A nanobody interface with a PEGA domain-containing protein

The starting design is a nanobody (VHH) modelled against a PEGA domain-containing protein from a marine sediment metagenome. All structures and binding effects described here are computed predictions, not experimental findings.

Target sequence: MPVTTTKIVPFLEKAELSVNTTPVKGDVAIDGKRWGKAPLLGQFAAGSYEISFGAVEGYDSPGPERVTLRAGVLIGVTAEYKGAEERRLRVRYA

Starting design: QVQLQESGGGLVQAGGSLRLSCAASGSISSNDLVGWYRQAPGKQRELVAVIQGGDAMYADSVKGRFTISRDNAKNTVYLQMDSLRPEDTAVYYCNAHKNRNYEEAYWGQGTQVTVSS

The predicted pose of the binder on its target:
Amino acid sequence: MPVTTTKIVPFLEKAELSVNTTPVKGDVAIDGKRWGKAPLLGQFAAGSYEISFGAVEGYDSPGPERVTLRAGVLIGVTAEYKGAEERRLRVRYA
Amino acid sequence: QVQLQESGGGLVQAGGSLRLSCAASGSISSNDLVGWYRQAPGKQRELVAVIQGGDAMYADSVKGRFTISRDNAKNTVYLQMDSLRPEDTAVYYCNAHKNRNYEEAYWGQGTQVTVSS
């Protein structure tokens, strides 16, 4: 079994966060600051952050969510936009 | 609980190709992050490629040569490795990070890839 070497980030308590959106690409903000358009992978100081998602025409945006990032750990967040017409198709036809 | 099993490693000449498979037993959503890492002797493990929500991202050292893909029906992720070089020699591990999982990644046992000059 490989030994888990604690990857020492001796100067930073960095964590990794990978954020994607489906089926469309939205803008992503961390604690209210724009990060970019998904998919995004980046390093952050360990801590608690709020991820929020920008509007895309024709879709309902996913709500914001809070994540806790830990040094040496990769966290993946995939958020789903819901198409407005797809929601209408769930309304009863019967 | 997810178990991962890699396959497809072996010995290949430089310039050759291999396809690695990572079969999952247990539920892995298309929104989960599945990745390939590699570790060569005496080196730190490094990320090679990830697939998340249908999108792939690659380490610079393998861009244009490696392709990660996923077959949801077979619950399997692949790494197609083309134009292999001796420096690609390593044990390749797949892993899965469940969407929004803060503490746990699931790892396979690894498969050896050896590229001879």

Numbering is sequential along each chain rather than by an antibody scheme. The binder lies mainly across the target's strands. In CDR2, Q52 hydrogen-bonds to target S18, N20, V77 and T78, D55 engages target N20 and K25, and M57 rests on target P39 and L41. CDR3 follows the target strand from L74 to T78, with R100 also forming a salt bridge to target E65. In CDR1, N31 meets target T78 and L33 meets target L74, while framework L47 touches target L41. Each candidate mutates the running best, initially this design, and is compared with it.

Candidate 1. The mutation is Y to P at position 102 in CDR3, where tyrosine lies against target V67 and I75. Due to this mutation, the predicted interaction is greatly reinforced. Proline sits against target V73 and I75, and binder H97 gains contacts with target I75 and the G76 backbone. The compact, rigid ring probably suits this nonpolar patch and steadies the loop. This candidate becomes the running best.

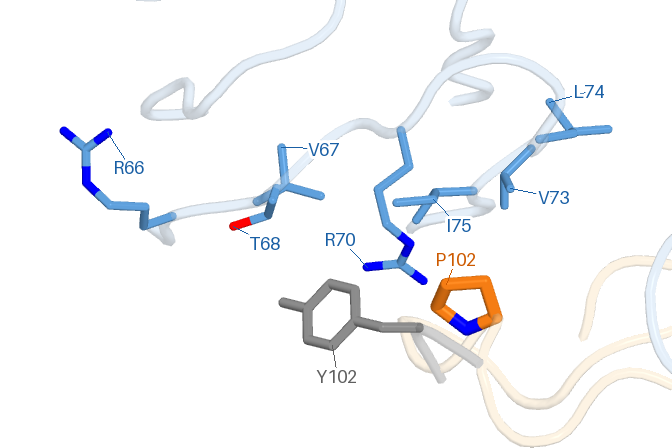
Y to P at position 102, with the old side chain in gray, the new one in orange and target residues, including V67, V73 and I75, in blue. The close-ups each come from a single predicted structure, whose polar contacts are dashed; the text counts only contacts that most of the models share.

Candidate 2. The mutation is D to E at position 55 in CDR2. Aspartate hydrogen-bonds to target N20, forms a salt bridge with K25 and touches P39. What the mutation does is sharply reduce predicted binding, and it is discarded. No reliable pose emerges. Since the charge is unchanged, the extra methylene may carry the carboxylate out of register with its partners.

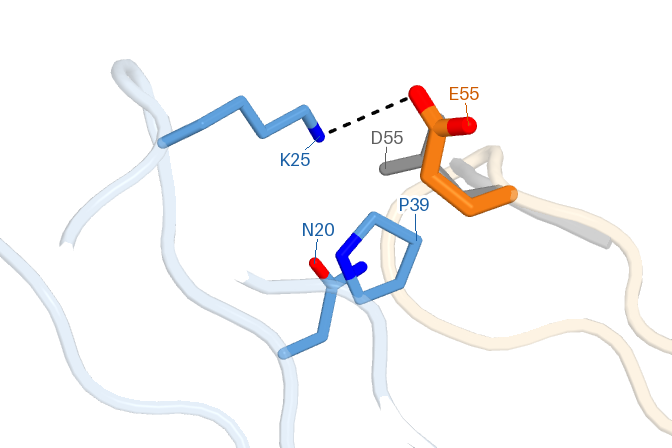
D to E at position 55, beside target N20, K25 and P39.

Candidate 3. Two CDR2 mutations come together: Q to H at position 52 and G to L at position 53. Glutamine bonds to target S18, N20, V77 and T78, while glycine only grazes the surface. Applied to the running best, the pair favors predicted binding, and both are carried forward. Histidine keeps the S18, N20 and T78 bonds and adds packing against target V19 and G76. Leucine covers target N20, T22 and T78, although binder N31 loses T78 and H97 loses its G76 bond. Fuller surface coverage may explain the gain, but this candidate cannot apportion it.

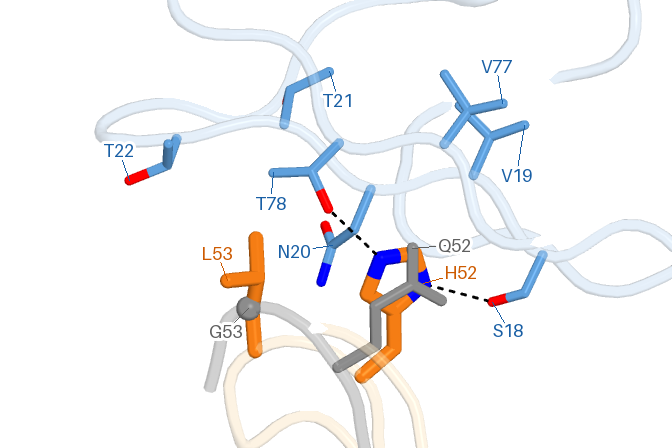
Q to H at position 52 and G to L at position 53, near target S18, N20, T22 and T78.

Candidate 4. The mutation is H to Y at position 97 in CDR3, where histidine hydrogen-bonds to the backbone of target L74. The variant is judged inconsequential for predicted binding and is not kept. Tyrosine bonds to and lies against both target L74 and I75, but binder E103 loses a salt bridge with target R70. The gains and the loss may cancel.

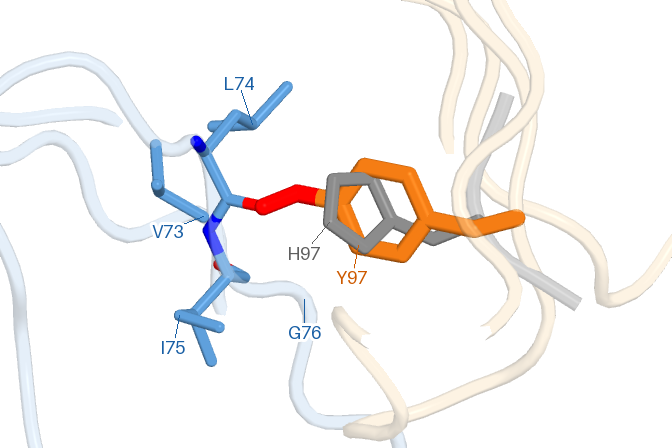
H to Y at position 97, beside target L74 and I75.

Candidate 5. The mutation is L to I at position 53, where leucine covers target N20, T22 and T78. When introduced into this binder, it has essentially no effect on predicted binding, so leucine stays. Isoleucine retains only T78. Binder L33 picks up target S18, and binder E103 loses target R70. The site appears to tolerate either aliphatic shape.

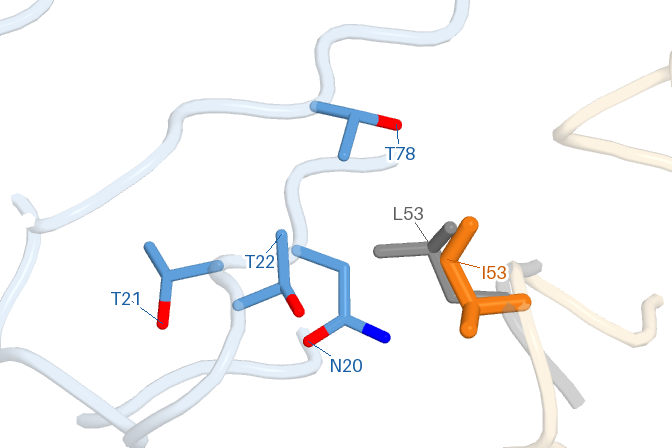
L to I at position 53, near target N20, T22 and T78.

Candidate 6. The mutations are L to G at position 33 in CDR1 and P to L at position 102. L33 rests on target L74, and P102 on target V73 and I75. Due to the pair, the modelled interaction is undermined, and neither is kept. Both new residues make only marginal contact. Binder L47 also loses target L74, although binder V50 reaches it and Y37 bonds to target E16. Lost nonpolar packing is a likely cause, but the shares of the two mutations are unknown.

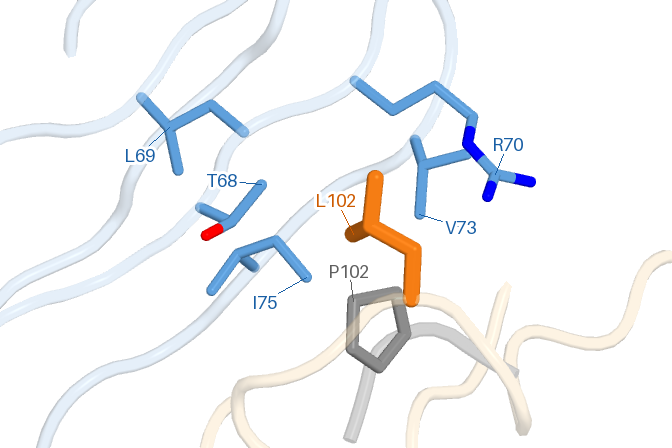
P to L at position 102, near target V73 and I75.

Candidate 7. The mutation is H to Y at position 52. Histidine bonds to target S18, N20 and T78 and fits against V19 and G76. What this does is reduce predicted binding severely, so histidine stays. The complex has no dependable pose, leaving no contacts to interpret. The longer ring may be awkward at such a closely fitted site.

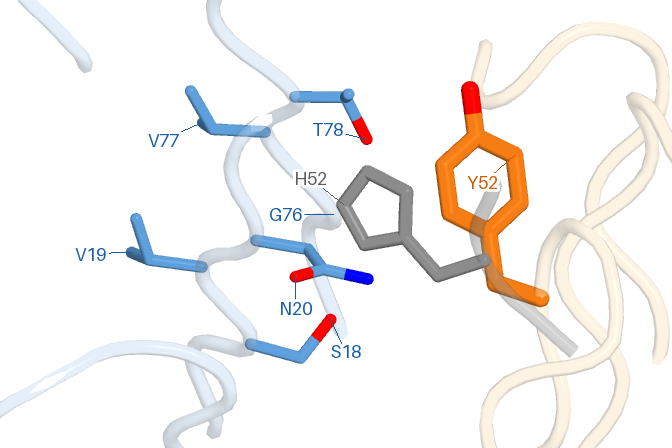
H to Y at position 52, among target S18, N20, G76 and T78.

Candidate 8. The mutation is L to F at position 33, where leucine touches target L74. Applied to the running best, it strongly disfavors predicted binding and is dropped. Phenylalanine leaves L74 for target S18, G76 and V77. Binder H52 loses target S18 and V19 while gaining contacts with N20 and T78. The aromatic ring seems to compete for space that histidine otherwise uses.

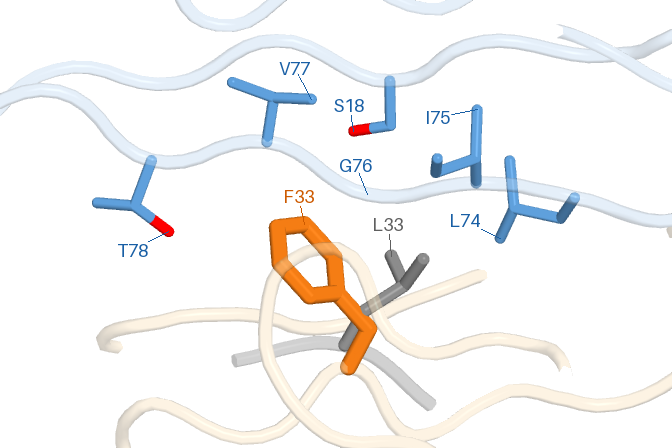
L to F at position 33, near target S18, L74, G76 and V77.

Candidate 9. The mutation is N to P at position 99 in CDR3, where asparagine by now has no persistent target contact. The computed verdict is beneficial, and the variant becomes the running best. Proline lies against target G76 and makes a backbone-to-backbone hydrogen bond with it, necessarily through its own carbonyl. Binder V50 gains target L74, while R100 loses target V77. Proline probably holds the loop in a shape that fits the strand where glycine leaves room.

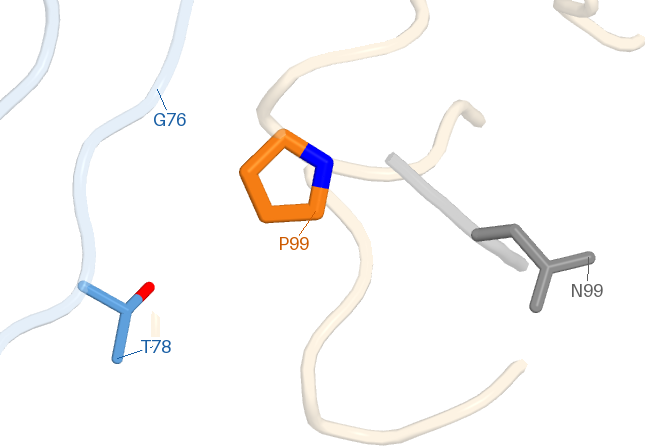
N to P at position 99, with the old binder laid onto the new pose, near target G76 and T78.

Candidate 10. The mutation is P to K at position 102, where proline contacts target V73 and I75. When introduced into this binder, it impairs predicted binding and is not retained. Lysine finds no lasting partner, and binder P99 and H52 both lose target G76. New contacts from binder L33 and Y37 apparently do not compensate. A flexible, charged residue likely gives up both nonpolar packing and loop restraint.

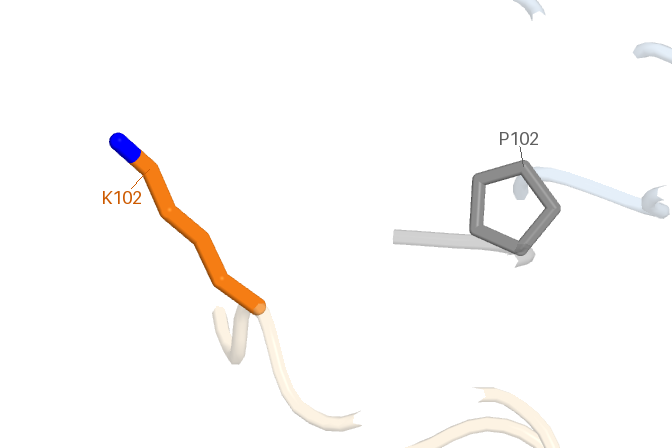
P to K at position 102, with the old binder laid onto the new pose and no target residue near enough to be drawn.

Candidate 11. The mutation is D to N at position 55, where aspartate engages target N20, K25 and P39. Due to this mutation, the predicted interaction is badly undermined, so aspartate stays. Asparagine preserves the N20 bond and P39 contact but cannot form the K25 salt bridge, and binder H52 loses target S18 and V19. Together with candidate 2, this suggests that both negative charge and short reach matter.

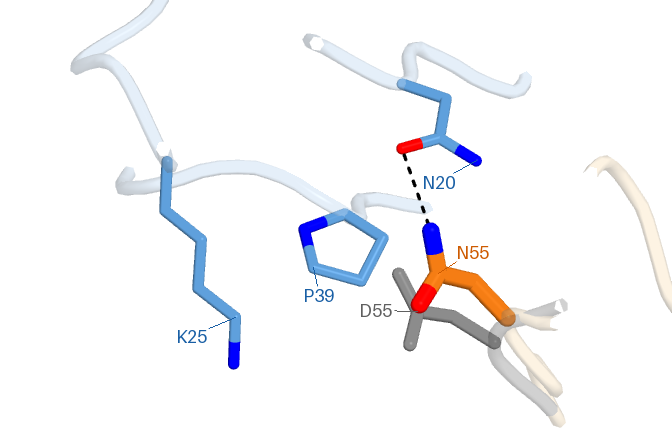
D to N at position 55, beside target N20, K25 and P39.

Candidate 12. The mutations are P to N at position 99 and R to Y at position 100. Proline engages target G76, and arginine pairs with target E65. What the combination does is greatly reduce predicted binding, and it is discarded. Asparagine makes no stable contact, and tyrosine lies against target V77 with no salt bridge. Undoing candidate 9 and removing the charge probably both contribute.

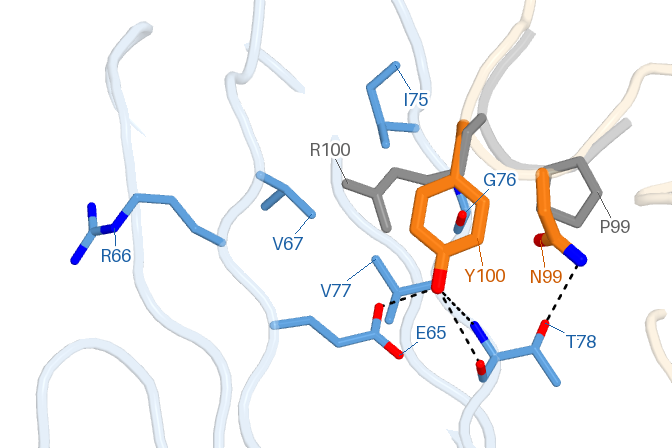
P to N at position 99 and R to Y at position 100, near target E65, G76 and V77.

Candidate 13. The mutations are H to R at position 52 and L to T at position 53. Together the old residues cover target S18, V19, N20, T22, G76 and T78. Applied to the running best, the pair heavily disfavors predicted binding, and neither is kept. No credible pose is found. Arginine may be too long for its site, and threonine offers less nonpolar surface, but their effects cannot be separated.

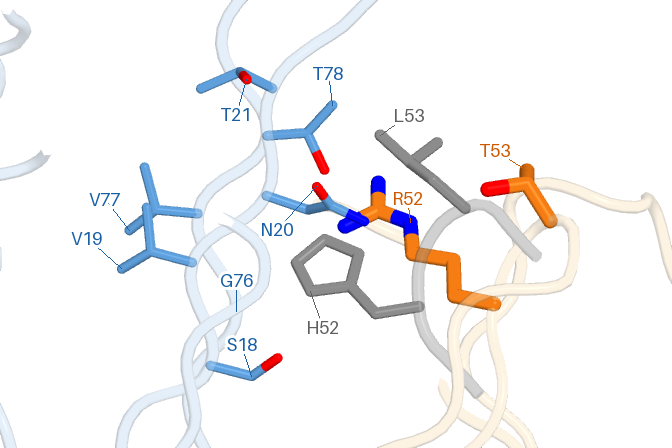
H to R at position 52 and L to T at position 53, with the variant laid onto the earlier design's pose, near target S18, N20 and T78.

Candidate 14. The mutations are H to Y at position 52 and E to Y at position 103 in CDR3. Histidine bonds to target S18, N20 and T78, and glutamate pairs with target R70. The computed verdict is detrimental, and the running best stands. Y52 retains only target S18 and N20, while Y103 trades the salt bridge for packing against target R70 and V73. Binder V50 loses target L41, and L53 loses target T22. Either mutation could contribute.

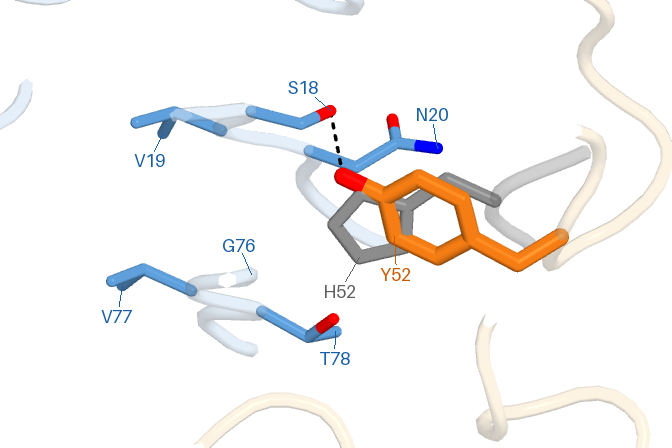
H to Y at position 52, near target S18, N20 and T78.

Candidate 15. The mutation is H to Q at position 52, restoring the starting residue where histidine fits among target S18, V19, N20, G76 and T78. When introduced into this binder, it leaves predicted binding about the same and is not adopted. Glutamine bonds to target N20 and T78, though binder L53 loses its packing against both. Either medium-sized polar residue seems adequate, which hints that leucine supplies much of the gain in candidate 3.

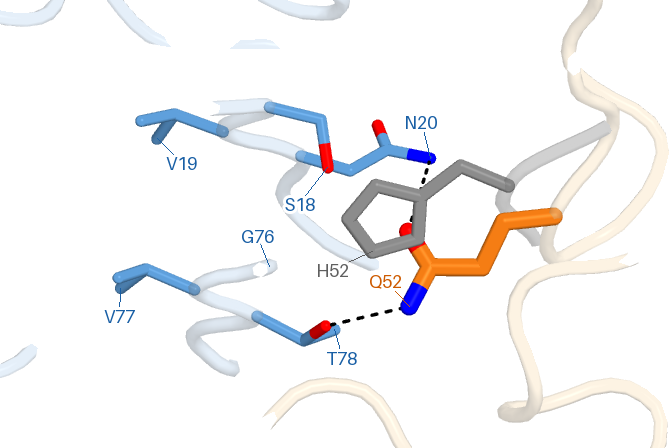
H to Q at position 52, near target S18, N20 and T78.

Candidate 16. The mutation is H to Q at position 97, where histidine now only brushes target L74. With this mutation, the predicted interaction is essentially undisturbed, and histidine stays. Glutamine bonds to the L74 backbone, while binder L47 and V50 lose contact with that residue. As in candidate 4, the position appears tolerant, with added contacts offset elsewhere.

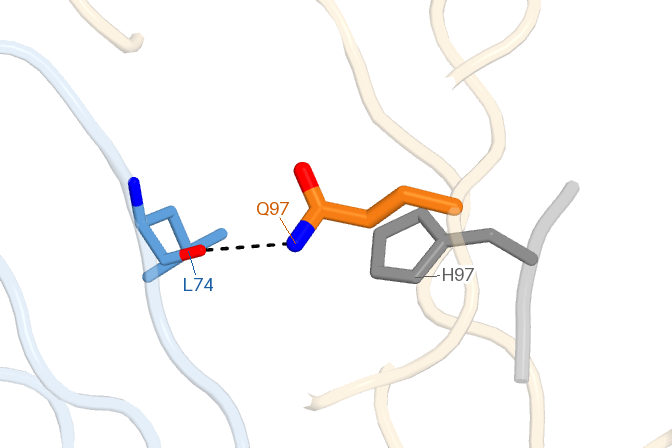
H to Q at position 97, beside target L74.

Candidate 17. The mutation is R to V at position 100, where arginine forms the salt bridge with target E65. What it does is cut predicted binding sharply, so arginine stays. Valine makes no sustained contact, and binder V50 loses target L74, although binder D32 gains a bond to target T78. With position 99 unchanged this time, the result points to a need for arginine's reach and charge.

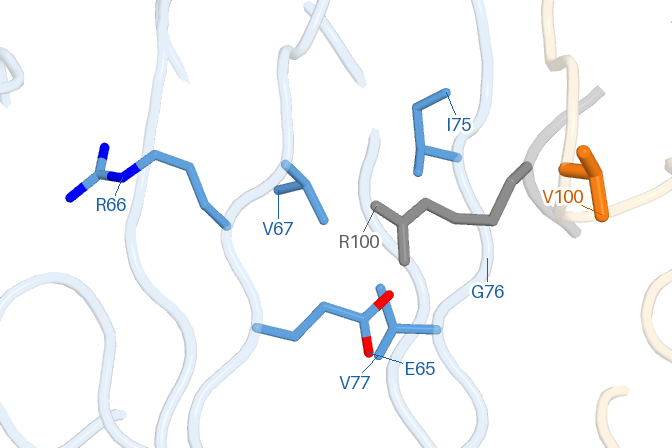
R to V at position 100, near target E65, G76 and V77.

Candidate 18. The mutation is H to Y at position 52, now alone in the background containing P99. Histidine again contacts target S18, V19, N20, G76 and T78. Applied to the running best, the mutation disfavors predicted binding and is dropped. Tyrosine packs widely and bonds to target N20, V77 and T78, but the S18 bond disappears. As in candidate 14, binder V50 loses target L41 and L53 loses target T22. The larger ring may make its contacts at its neighbors' expense.

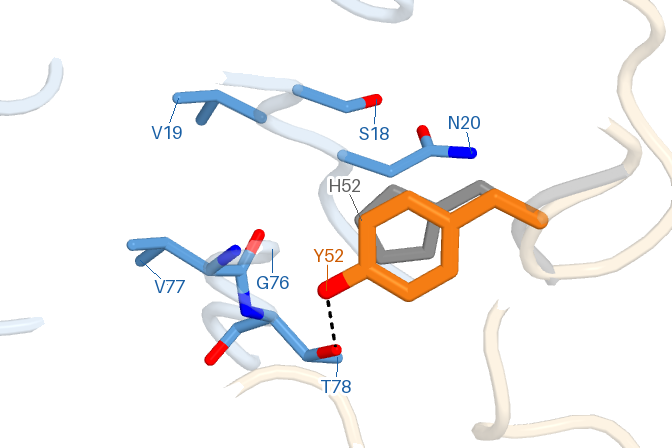
H to Y at position 52, among target S18, N20, V77 and T78.

Candidate 19. The mutations are L to I at position 53 and D to Y at position 55. Leucine covers target N20, T22 and T78, and aspartate engages target N20, K25 and P39. The computed verdict is strongly detrimental, and both are discarded. No trustworthy pose results. Because isoleucine alone is neutral in candidate 5, the bulky, uncharged tyrosine is the likelier cause.

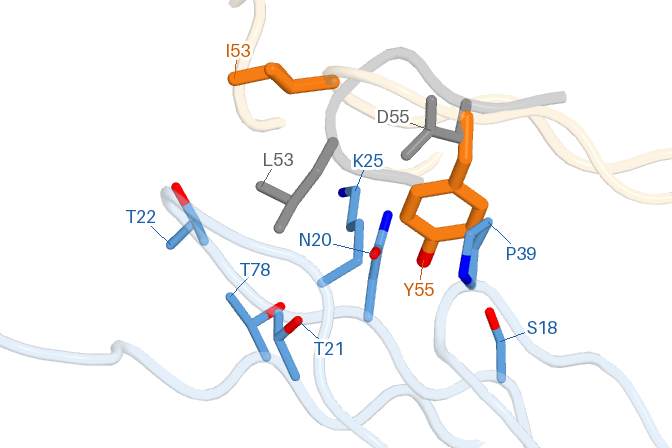
L to I at position 53 and D to Y at position 55, with the variant laid onto the earlier design's pose, near target N20, T22, K25 and P39.

The best design overall is candidate 9, which carries Q to H at position 52, G to L at position 53, N to P at position 99 and Y to P at position 102. Its interface is modelled with confidence, and its predicted binding is far better than that of the start.

Final design: QVQLQESGGGLVQAGGSLRLSCAASGSISSNDLVGWYRQAPGKQRELVAVIHLGDAMYADSVKGRFTISRDNAKNTVYLQMDSLRPEDTAVYYCNAHKPRNPEEAYWGQGTQVTVSS

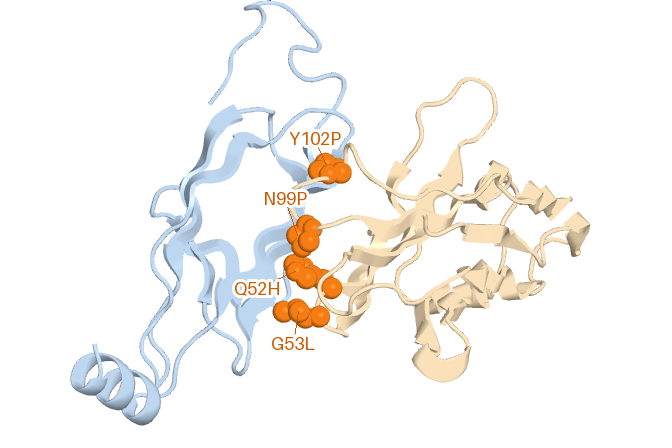
The whole final complex, with the target in pale blue, the binder in pale orange and side chains that differ from the start as orange spheres.

Against this target, the predictions favor charged anchors around a closely fitted strand surface. Binder position 55 needs a short acidic side chain for target K25 and N20, and position 100 does best with arginine reaching target E65. Prolines at binder positions 99 and 102 suit target G76 and the V73 and I75 patch. Position 52 favors histidine or glutamine near target N20 and T78, with leucine or isoleucine beside it at 53. Binder L33, L47, V50 and M57 supply nonpolar cover for target L74, L41 and P39, though only position 33 is varied here. Binder E103 pairs with target R70, but its importance is not isolated, and position 97 is tolerant.

The predictions argue against lengthening or neutralizing binder D55, removing the charge at 100, placing lysine at 102, and introducing phenylalanine at 33 or tyrosine at 52. Added contacts are not enough when neighboring residues lose theirs.